Biochemist: What are we starting from?

Structural biologist: An antibody Fv against a polymerase beta nucleotidyltransferase domain-containing protein from the Bacteroidota/Chlorobiota group. All structures and outcomes here are computed, not measured.

Biochemist: The target sequence is: MDAILKNKIRGFFKDKPVLKAYLFGSHANGTSAQNSDIDILVELDHSQPIGLKFVRMQLELEELLNSKVDLVTARSLSKYILPEVERKKELIYER

The starting Fv, numbered sequentially along each chain, is: VH: EVKLLESGGGLVQPGGSLKLSCAASGFTSSYYSMNWVRQAPGKGLEWIGEINQEGTVINYTPSLKDKFIISRDNAKNTLYLQMIKVRSEDTALYYCVRGKYSPRPFASWGQGTLVTVSA VL: QAVVTQESALTTSPGETVTLTCRSSTGAVLAEDRFNWVQEKPDHLFTGLIGGAVFRAPGVPARFSGSLIGDKAALTITGAQTEDEAIYFCALWIDGLWVFGGGTKLTVL

This is the structural model for those sequences.
């Protein structure tokens, strides 16, 4: 993923209820078509209400990046897939 | 157009084995996780398991993990379900379903392949 | 051993609004959680409707909407049509596993 796209993602999360964000999956495939999904793992800031803000973030990211975005939390992953994701993930945003 | 086509169903005796296939078209299957789901006659849906994009991690319903082996061949855009030592309760329609990690719908279902286990 | 609970049957009329609910035995359904609504029509024809709180699958009519009501996932059909008579399954991601509810048979009279 190029640096311009990463900077857009960093700027996006600055005003969101997110503590950390990581790229995984799509940035590692090396052979992805331009239409491959962007997989982002987030640690949410539950000190404030999340609710439908989670859905809005996913939709707004898709608009910003002109790509499908899969916004994911650790709770959405199985105990079998989580170690692989933890090993391959790249930190792109931290509050 | 996304299409999923299951095959390999049929009549099998208790204790036998059977390998189901799901041919995928209209998308690059290596970008998606894939799922097997079954429906026994007159019953609801039961999730069997999922396999990640690379085929390296498989997650099963715990009660079924010793009965089934999920695998995939991304070069052929094909998902597999190996059934082992089948019992009568394994009689069902078997569906493949395209998935993702995120909260997106199970939008793409195959039409199912029937497995009948009878003596 | 998680259980997903849905109404067994509901009856509505054309033009009415009906809401189906889906509850987890283990806790509240959150907006960021993975969950799905799936429609089964005759001859075992399955169609995904809603993923997560609000993601409508392509081609699904706008009268179908998802929401959260209290601790439950909800599917609302606003202005039900006779063709909406079907069985509706909810699937929740609980402790790393997909768990289906028993399905709600919706009758439209």
């Amino acid at each position: 993923m190029d640096a311009i796209l990463k900077n857009k993602i960093r700027g996006f999360f600055k005003d969101k209820p997110v503590l950390k964000a990581y790229l995984f999956g799509s940035h590692a495939n090396g052979t992805s078509a331009q239409n491959s999904d962007i997989d982002i793992l987030v640690e949410l800031d539950h000190s404030q209400p999340i609710g439908l803000k989670f859905v809005r973030m996913q939709l707004e990211l898709e608009e910003l990046l002109n790509s499908k975005v899969d916004l994911v939390t650790a709770r959405s992953l199985s105990k079998y897939i989580l170690p692989e994701v933890e090993r391959k993930k790249e930190l792109i945003y931290e509050r | 157009e996304v299409k999923l086509l299951e095959s390999g169903g049929g009549l099998v005796q208790p204790g036998g084995s059977l390998k189901l296939s799901c041919a995928a078209s209209g998308f690059t299957s290596s970008y998606y996780s894939m799922n097997w789901v079954r429906q026994a006659p007159g019953k609801g849906l039961e999730w069997i398991g999922e396999i990640n994009q690379e085929g390296t991690v498989i997650n099963y319903t715990p009660s079924l993990k010793d009965k089934f082996i999920i695998s995939r061949d991304n070069a052929k855009n094909t998902l597999y379900l190996q059934m082992i030592k089948v019992r009568s309760e394994d009689t069902a329609l078997y569906y493949c379903v395209r998935g993702k990690y995120s909260p997106r719908p199970f939008a793409s279902w195959g039409q199912g392949t029937l497995v009948t286990v009878s003596a | 051993q998680a259980v997903v609970t849905q109404e067994s049957a509901l009856t509505t009329s054309p033009g009415e609004t009906v809401t189906l609910t889906c509850r987890s035995s283990t806790g509240a359904v959150l907006a960021e959680d993975r969950f799905n609504w799936v429609q089964e029509k005759p001859d075992h024809l399955f169609t995904g409707l809603i993923g997560g709180a609000v993601f409508r699958a392509p081609g699904v009519p706008a009268r179908f909407s998802g929401s959260l009501i209290g601790d439950k996932a909800a599917l609302t059909i606003t202005g039900a049509q006779t063709e909406d008579e079907a069985i509706y399954f909810c699937a929740l991601w609980i402790d790393g596993l997909w768990v289906f509810g028993g399905g709600t048979k919706l009758t439209v009279l």

How does it sit?

Structural biologist: Heavy CDR-H3 reaches the target's acidic D37, E62 and D70, while CDR-H2 lies against Y80, I81 and E84. The light chain covers the target's F54–L59 helix and R75–S78.

Biochemist: The first round is heavy S102→N. The serine hydrogen-bonds to and packs against target D70.

Structural biologist: The modelled interface is about as good as before. Asparagine keeps the packing without the hydrogen bond, so that bond may be dispensable. Serine stays.

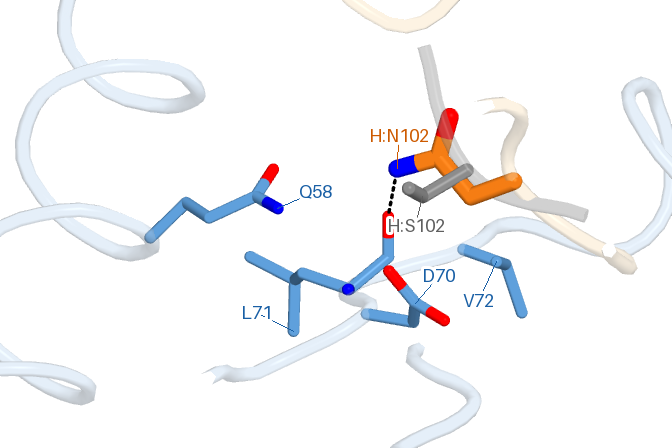
Heavy S102→N near target D70 and V72, with the old side chain gray, the new orange and target residues blue. These views use one predicted model apiece and draw its polar contacts as dashes; the text goes by what most predictions agree on, which may be fewer bonds.

Biochemist: What about heavy P103→G, where proline grazes target F54, Q58 and L71?

Structural biologist: The modelled interaction hardly changes, so proline remains. Glycine just brushes target Q58 and D70; the ring apparently contributes little at this stage.

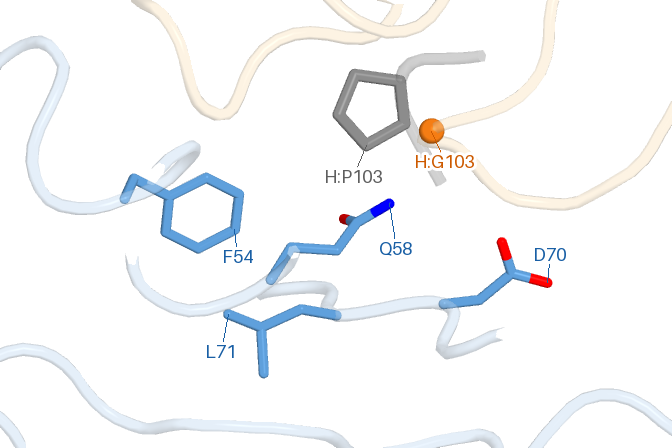
Heavy P103→G with target F54, Q58, D70 and L71.

Biochemist: In heavy Y31→F/Y101→P, Y31 hydrogen-bonds to the target's A33 backbone and touches S36, while Y101 rests on F24, L77 and I81.

Structural biologist: The pair is computed to be unfavorable and is dropped. No reliable pose emerges. Losing a hydroxyl, losing an aromatic ring or constraining the loop could each be responsible.

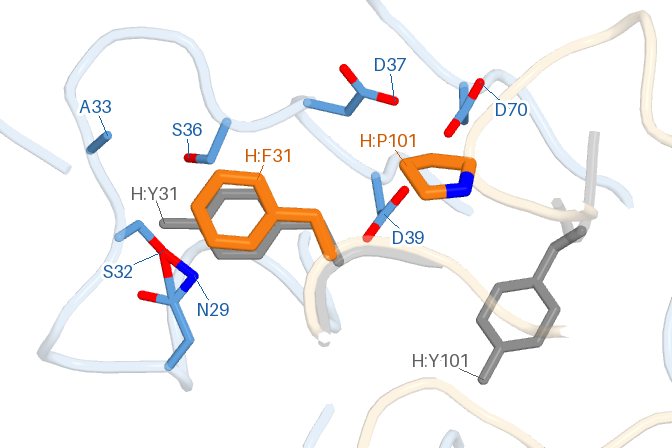
Heavy Y31→F/Y101→P laid onto the earlier pose, near target A33, S36, D37 and D70.

Biochemist: Next is heavy V57→N/light F55→N. The valine contacts target Y80 and I81, the phenylalanine V55, Q58 and L59.

Structural biologist: The modelled interaction probably gets weaker, so neither is kept. The pose is uncertain, but polar amides may suit these largely greasy surfaces poorly.

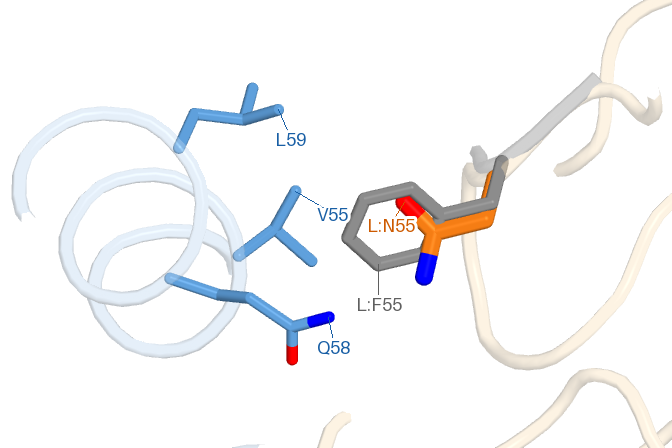
Light F55→N laid onto the earlier pose, beside target V55, Q58 and L59.

Biochemist: And heavy S29→D/T56→G? S29 has no steady contact, and T56 hydrogen-bonds to target E84.

Structural biologist: The modelled interface improves greatly, making this the best design so far. Heavy D29 packs on target A33 and makes hydrogen bonds involving backbone with A33 and S26, while G56 loses the E84 bond. Heavy S30 now meets target D37, and heavy Y31 meets F24 and G25. CDR-H1 seems better seated, though neither mutation can take sole credit.

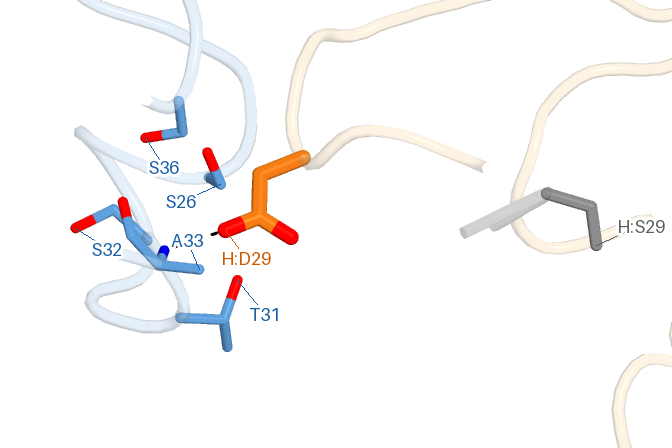
Heavy S29→D near target S26 and A33, with the old binder laid onto the new pose.

Biochemist: On that background comes heavy S102→V/P103→L. The serine bonds to target D70, and the proline now leans on F54.

Structural biologist: The modelled interaction gets much weaker, and both are discarded. Valine only skims target V72, leucine finds no steady partner, and CDR-H1 loses packing on A33 and D37. Since asparagine and glycine were tolerated separately, greasy bulk may be displacing the loop.

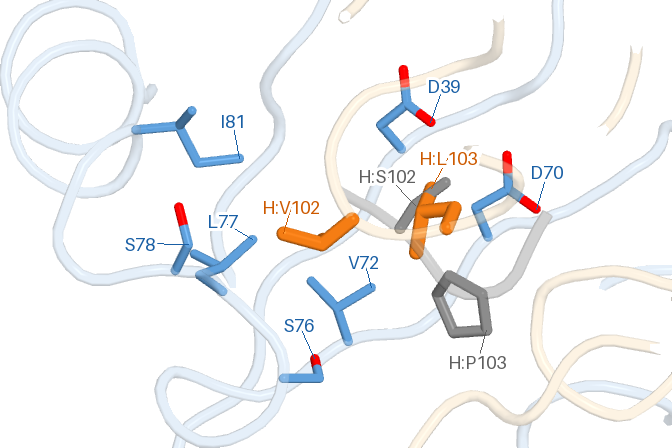
Heavy S102→V/P103→L near target D70, V72 and L77, with the old binder laid onto the new pose.

Biochemist: Take light E32→P/G96→K. E32 lies against target L44 and F54, and G96 scarcely reaches S78.

Structural biologist: This is computed to be highly unfavorable and goes no further. There is no dependable pose, so I can only suspect that adding proline or removing glycine distorts a loop.

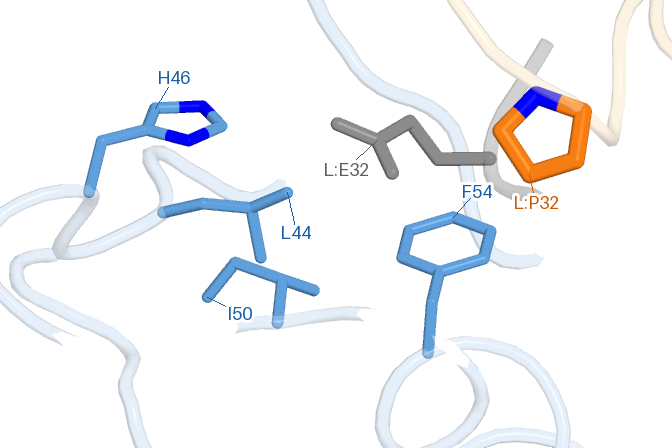
Light E32→P laid onto the earlier pose, near target L44, H46, I50 and F54.

Biochemist: How about light E32→W, replacing that same glutamate on target L44 and F54?

Structural biologist: The modelled interaction gets stronger, and this becomes the best design so far. Tryptophan covers target L44, H46, I50, F54 and T73, a mostly nonpolar patch that plausibly prefers a broad ring to a carboxylate. Heavy K100 also gains a salt bridge to target D39.

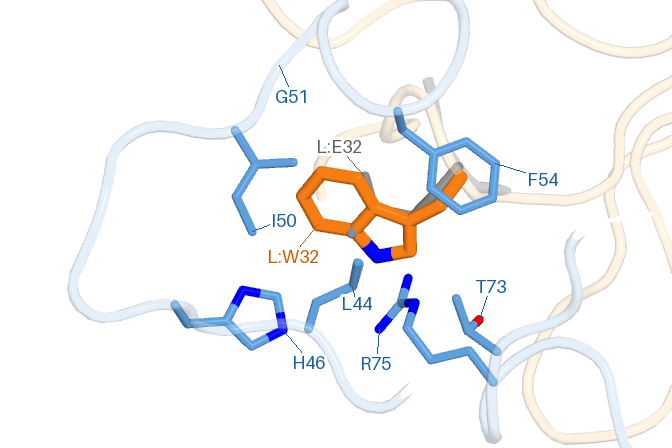
Light E32→W among target L44, H46, I50, F54 and T73.

Biochemist: Then heavy P105→S, at a proline with no steady target contact?

Structural biologist: The modelled interface deteriorates, so proline stays. Serine finds no partner either, and packing is lost elsewhere, including heavy K100 against target D70. Proline may brace CDR-H3.

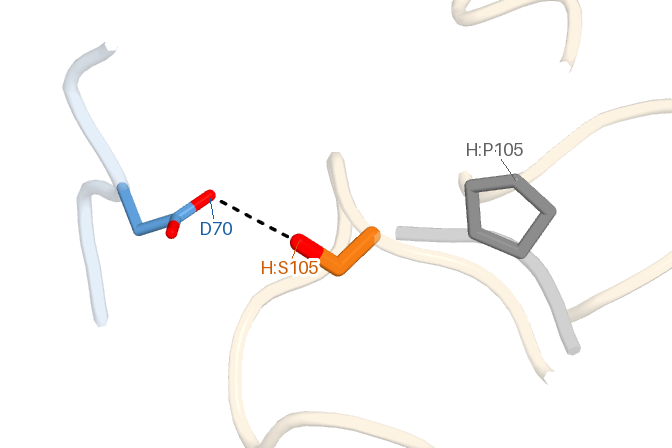
Heavy P105→S and target D70, with the old binder laid onto the new pose.

Biochemist: Heavy G56→T/P105→S changes two residues without steady contacts, restoring the original threonine.

Structural biologist: Again the modelled interaction gets weaker, and neither carries forward. Threonine only brushes target E84, serine remains unengaged, and heavy K100 loses target D39. The serine alone was unfavorable, so threonine need not be to blame.

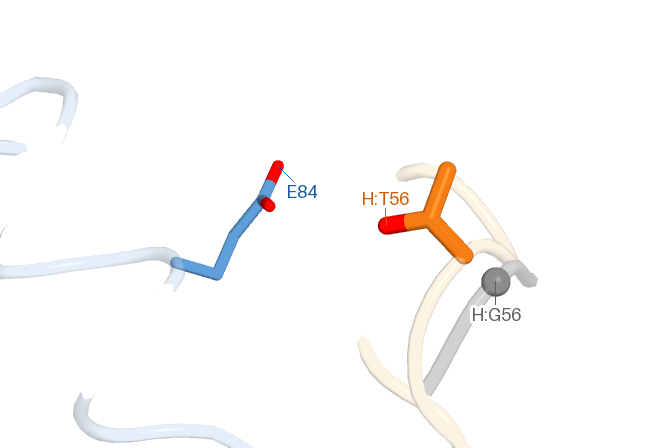
Heavy G56→T beside target E84.

Biochemist: What of light W32→E/F35→L? W32 spans the target patch around L44 and F54, while F35 has no steady contact.

Structural biologist: The modelled interface deteriorates sharply, so both aromatics stay. Glutamate retains only target F54, and leucine engages nothing. That fits the tryptophan's value, though light F35 may also support the loops.

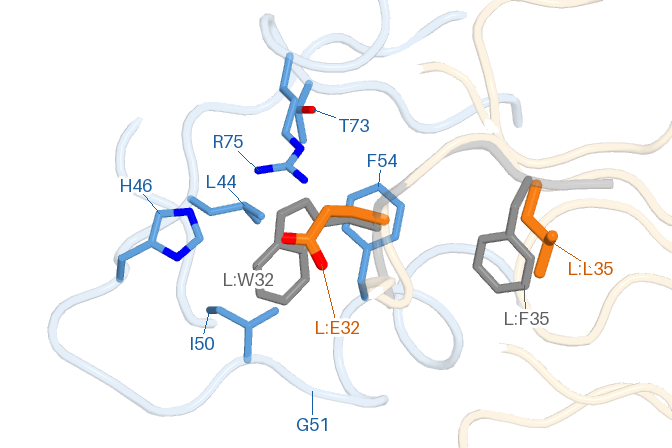
Light W32→E/F35→L with target L44, H46, I50, F54 and T73.

Biochemist: Light A53→F enlarges a residue that lightly touches target L52 and V55.

Structural biologist: It is computed to be unfavorable, and alanine is retained. The ring does pack on both, but heavy Y31 loses target G25 and heavy K100 loses D39. The bulk may shift the whole Fv.

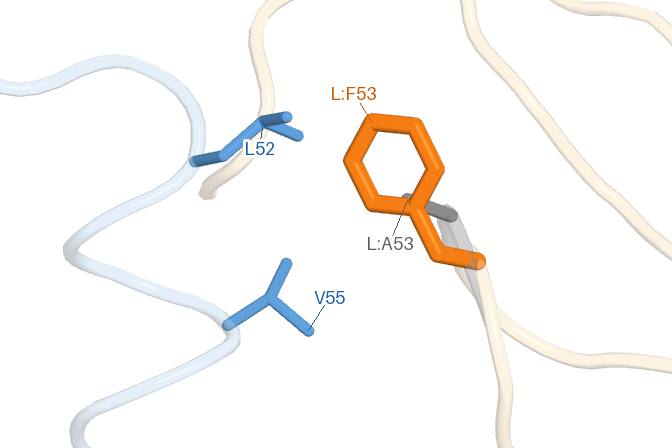
Light A53→F beside target L52 and V55.

Biochemist: And light W93→R? This tryptophan hydrogen-bonds to the target's R75 backbone and rests on S76 and S78.

Structural biologist: The modelled interaction gets far weaker, so tryptophan stays. No convincing pose appears. Arginine would remove a flat packing surface and put positive charge near target R75, both plausible costs.

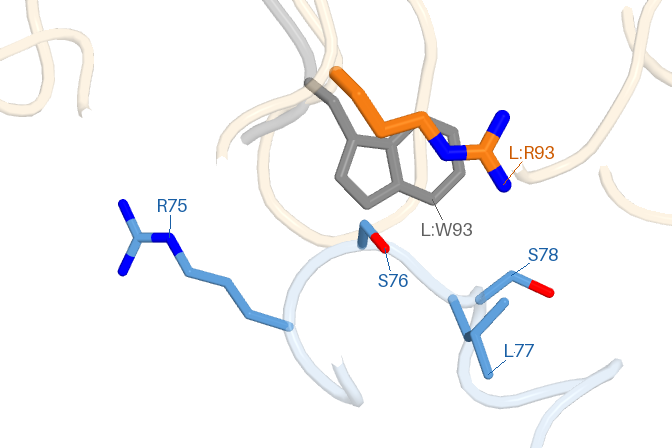
Light W93→R laid onto the earlier pose, beside target R75, S76, L77 and S78.

Biochemist: Consider heavy Y101→F/light R34→T. Y101 packs on target V72, L77 and I81, with a backbone hydrogen bond to S76. R34 touches S76 and bonds to its backbone.

Structural biologist: The modelled interface deteriorates, and the pair is set aside. Phenylalanine contacts target F24, L77 and I81 without the S76 bond, while threonine bonds to S76 without packing. A looser hold there could explain it, but the mutations can't be separated.

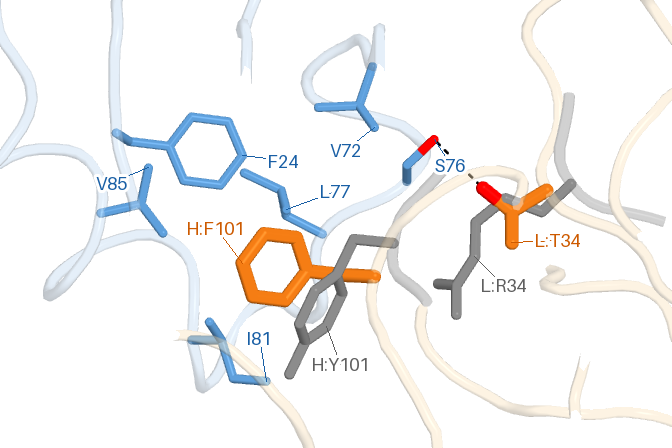
Heavy Y101→F/light R34→T with target F24, V72, S76, L77 and I81.

Biochemist: Heavy Y101→I/R104→E changes that tyrosine again. R104 forms salt bridges with target E62 and D70, bonds to the V69 backbone and lies against the like-charged K68.

Structural biologist: This is computed to be strongly unfavorable, and both are left behind. Glutamate pairs with target K68 but gives up both acids, while isoleucine keeps V72 and L77 but loses I81 and S76. Reversing the charge beside those acids is a likely contributor.

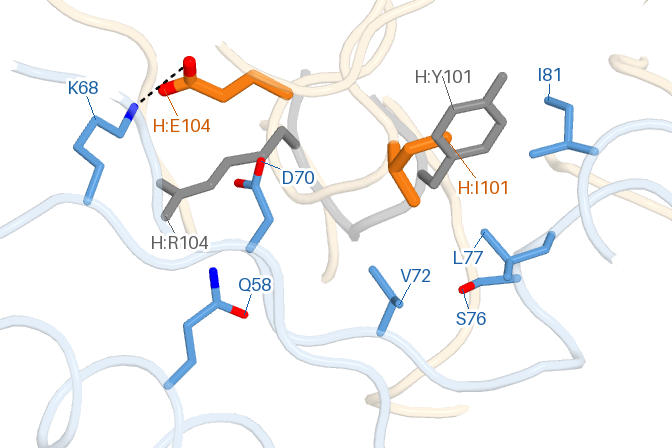
Heavy Y101→I/R104→E with target K68, D70, V72, L77 and I81.

Biochemist: What about light D33→E, where aspartate forms a salt bridge with target R75?

Structural biologist: The modelled interaction gets much weaker, so aspartate remains. No trustworthy pose shows why. With charge unchanged, the extra methylene may spoil the bridge's geometry or the loop's shape.

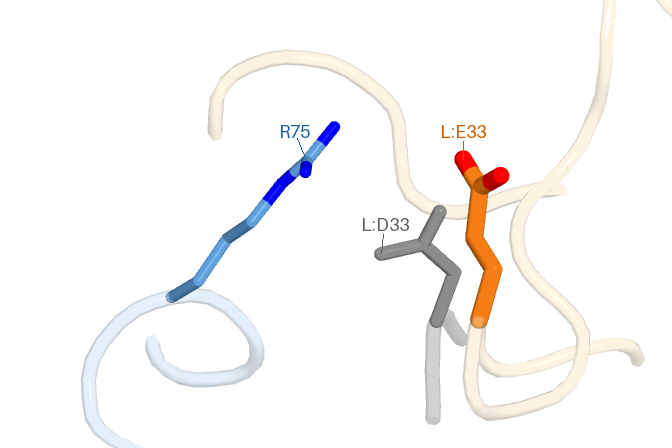
Light D33→E beside target R75.

Biochemist: Which design is best overall?

Structural biologist: The one carrying heavy S29→D/T56→G and light E32→W. Its modelled interface is greatly improved over the start and confidently predicted.

Its sequence is: VH: EVKLLESGGGLVQPGGSLKLSCAASGFTDSYYSMNWVRQAPGKGLEWIGEINQEGGVINYTPSLKDKFIISRDNAKNTLYLQMIKVRSEDTALYYCVRGKYSPRPFASWGQGTLVTVSA VL: QAVVTQESALTTSPGETVTLTCRSSTGAVLAWDRFNWVQEKPDHLFTGLIGGAVFRAPGVPARFSGSLIGDKAALTITGAQTEDEAIYFCALWIDGLWVFGGGTKLTVL

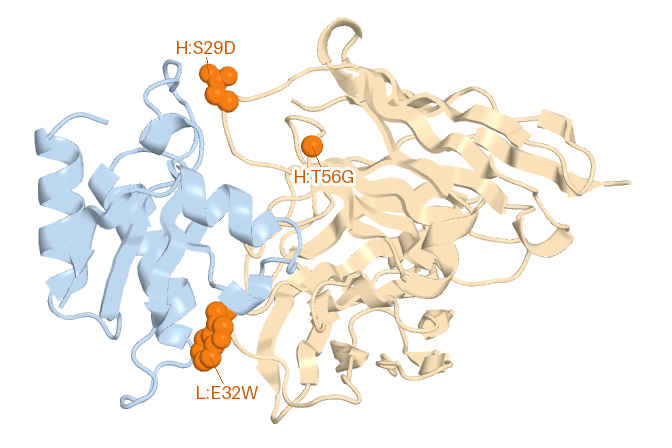
The final complex, target pale blue and binder pale orange, with side chains that differ from the start as orange spheres.

Biochemist: So what does this target want?

Structural biologist: The predictions favor a broad aromatic at light 32 against the target's L44/F54 patch, a short acid at light 33 for target R75, and tryptophan at light 93 over target S76 and S78. The favored heavy chain has D29 together with G56, and tyrosines at 31 and 101 against the nonpolar surface around target I81. Its K100 and R104 supply positive charge for target D37, D39, E62 and D70.

The predictions argue against bulk at light 53, serine in place of heavy P105, and greasy side chains at heavy 102 and 103 together. Less certainly, they disfavor an acid at heavy 104 and the paired polar replacements at heavy 57 and light 55. Extra local packing appears to help only when the rest of the Fv stays seated.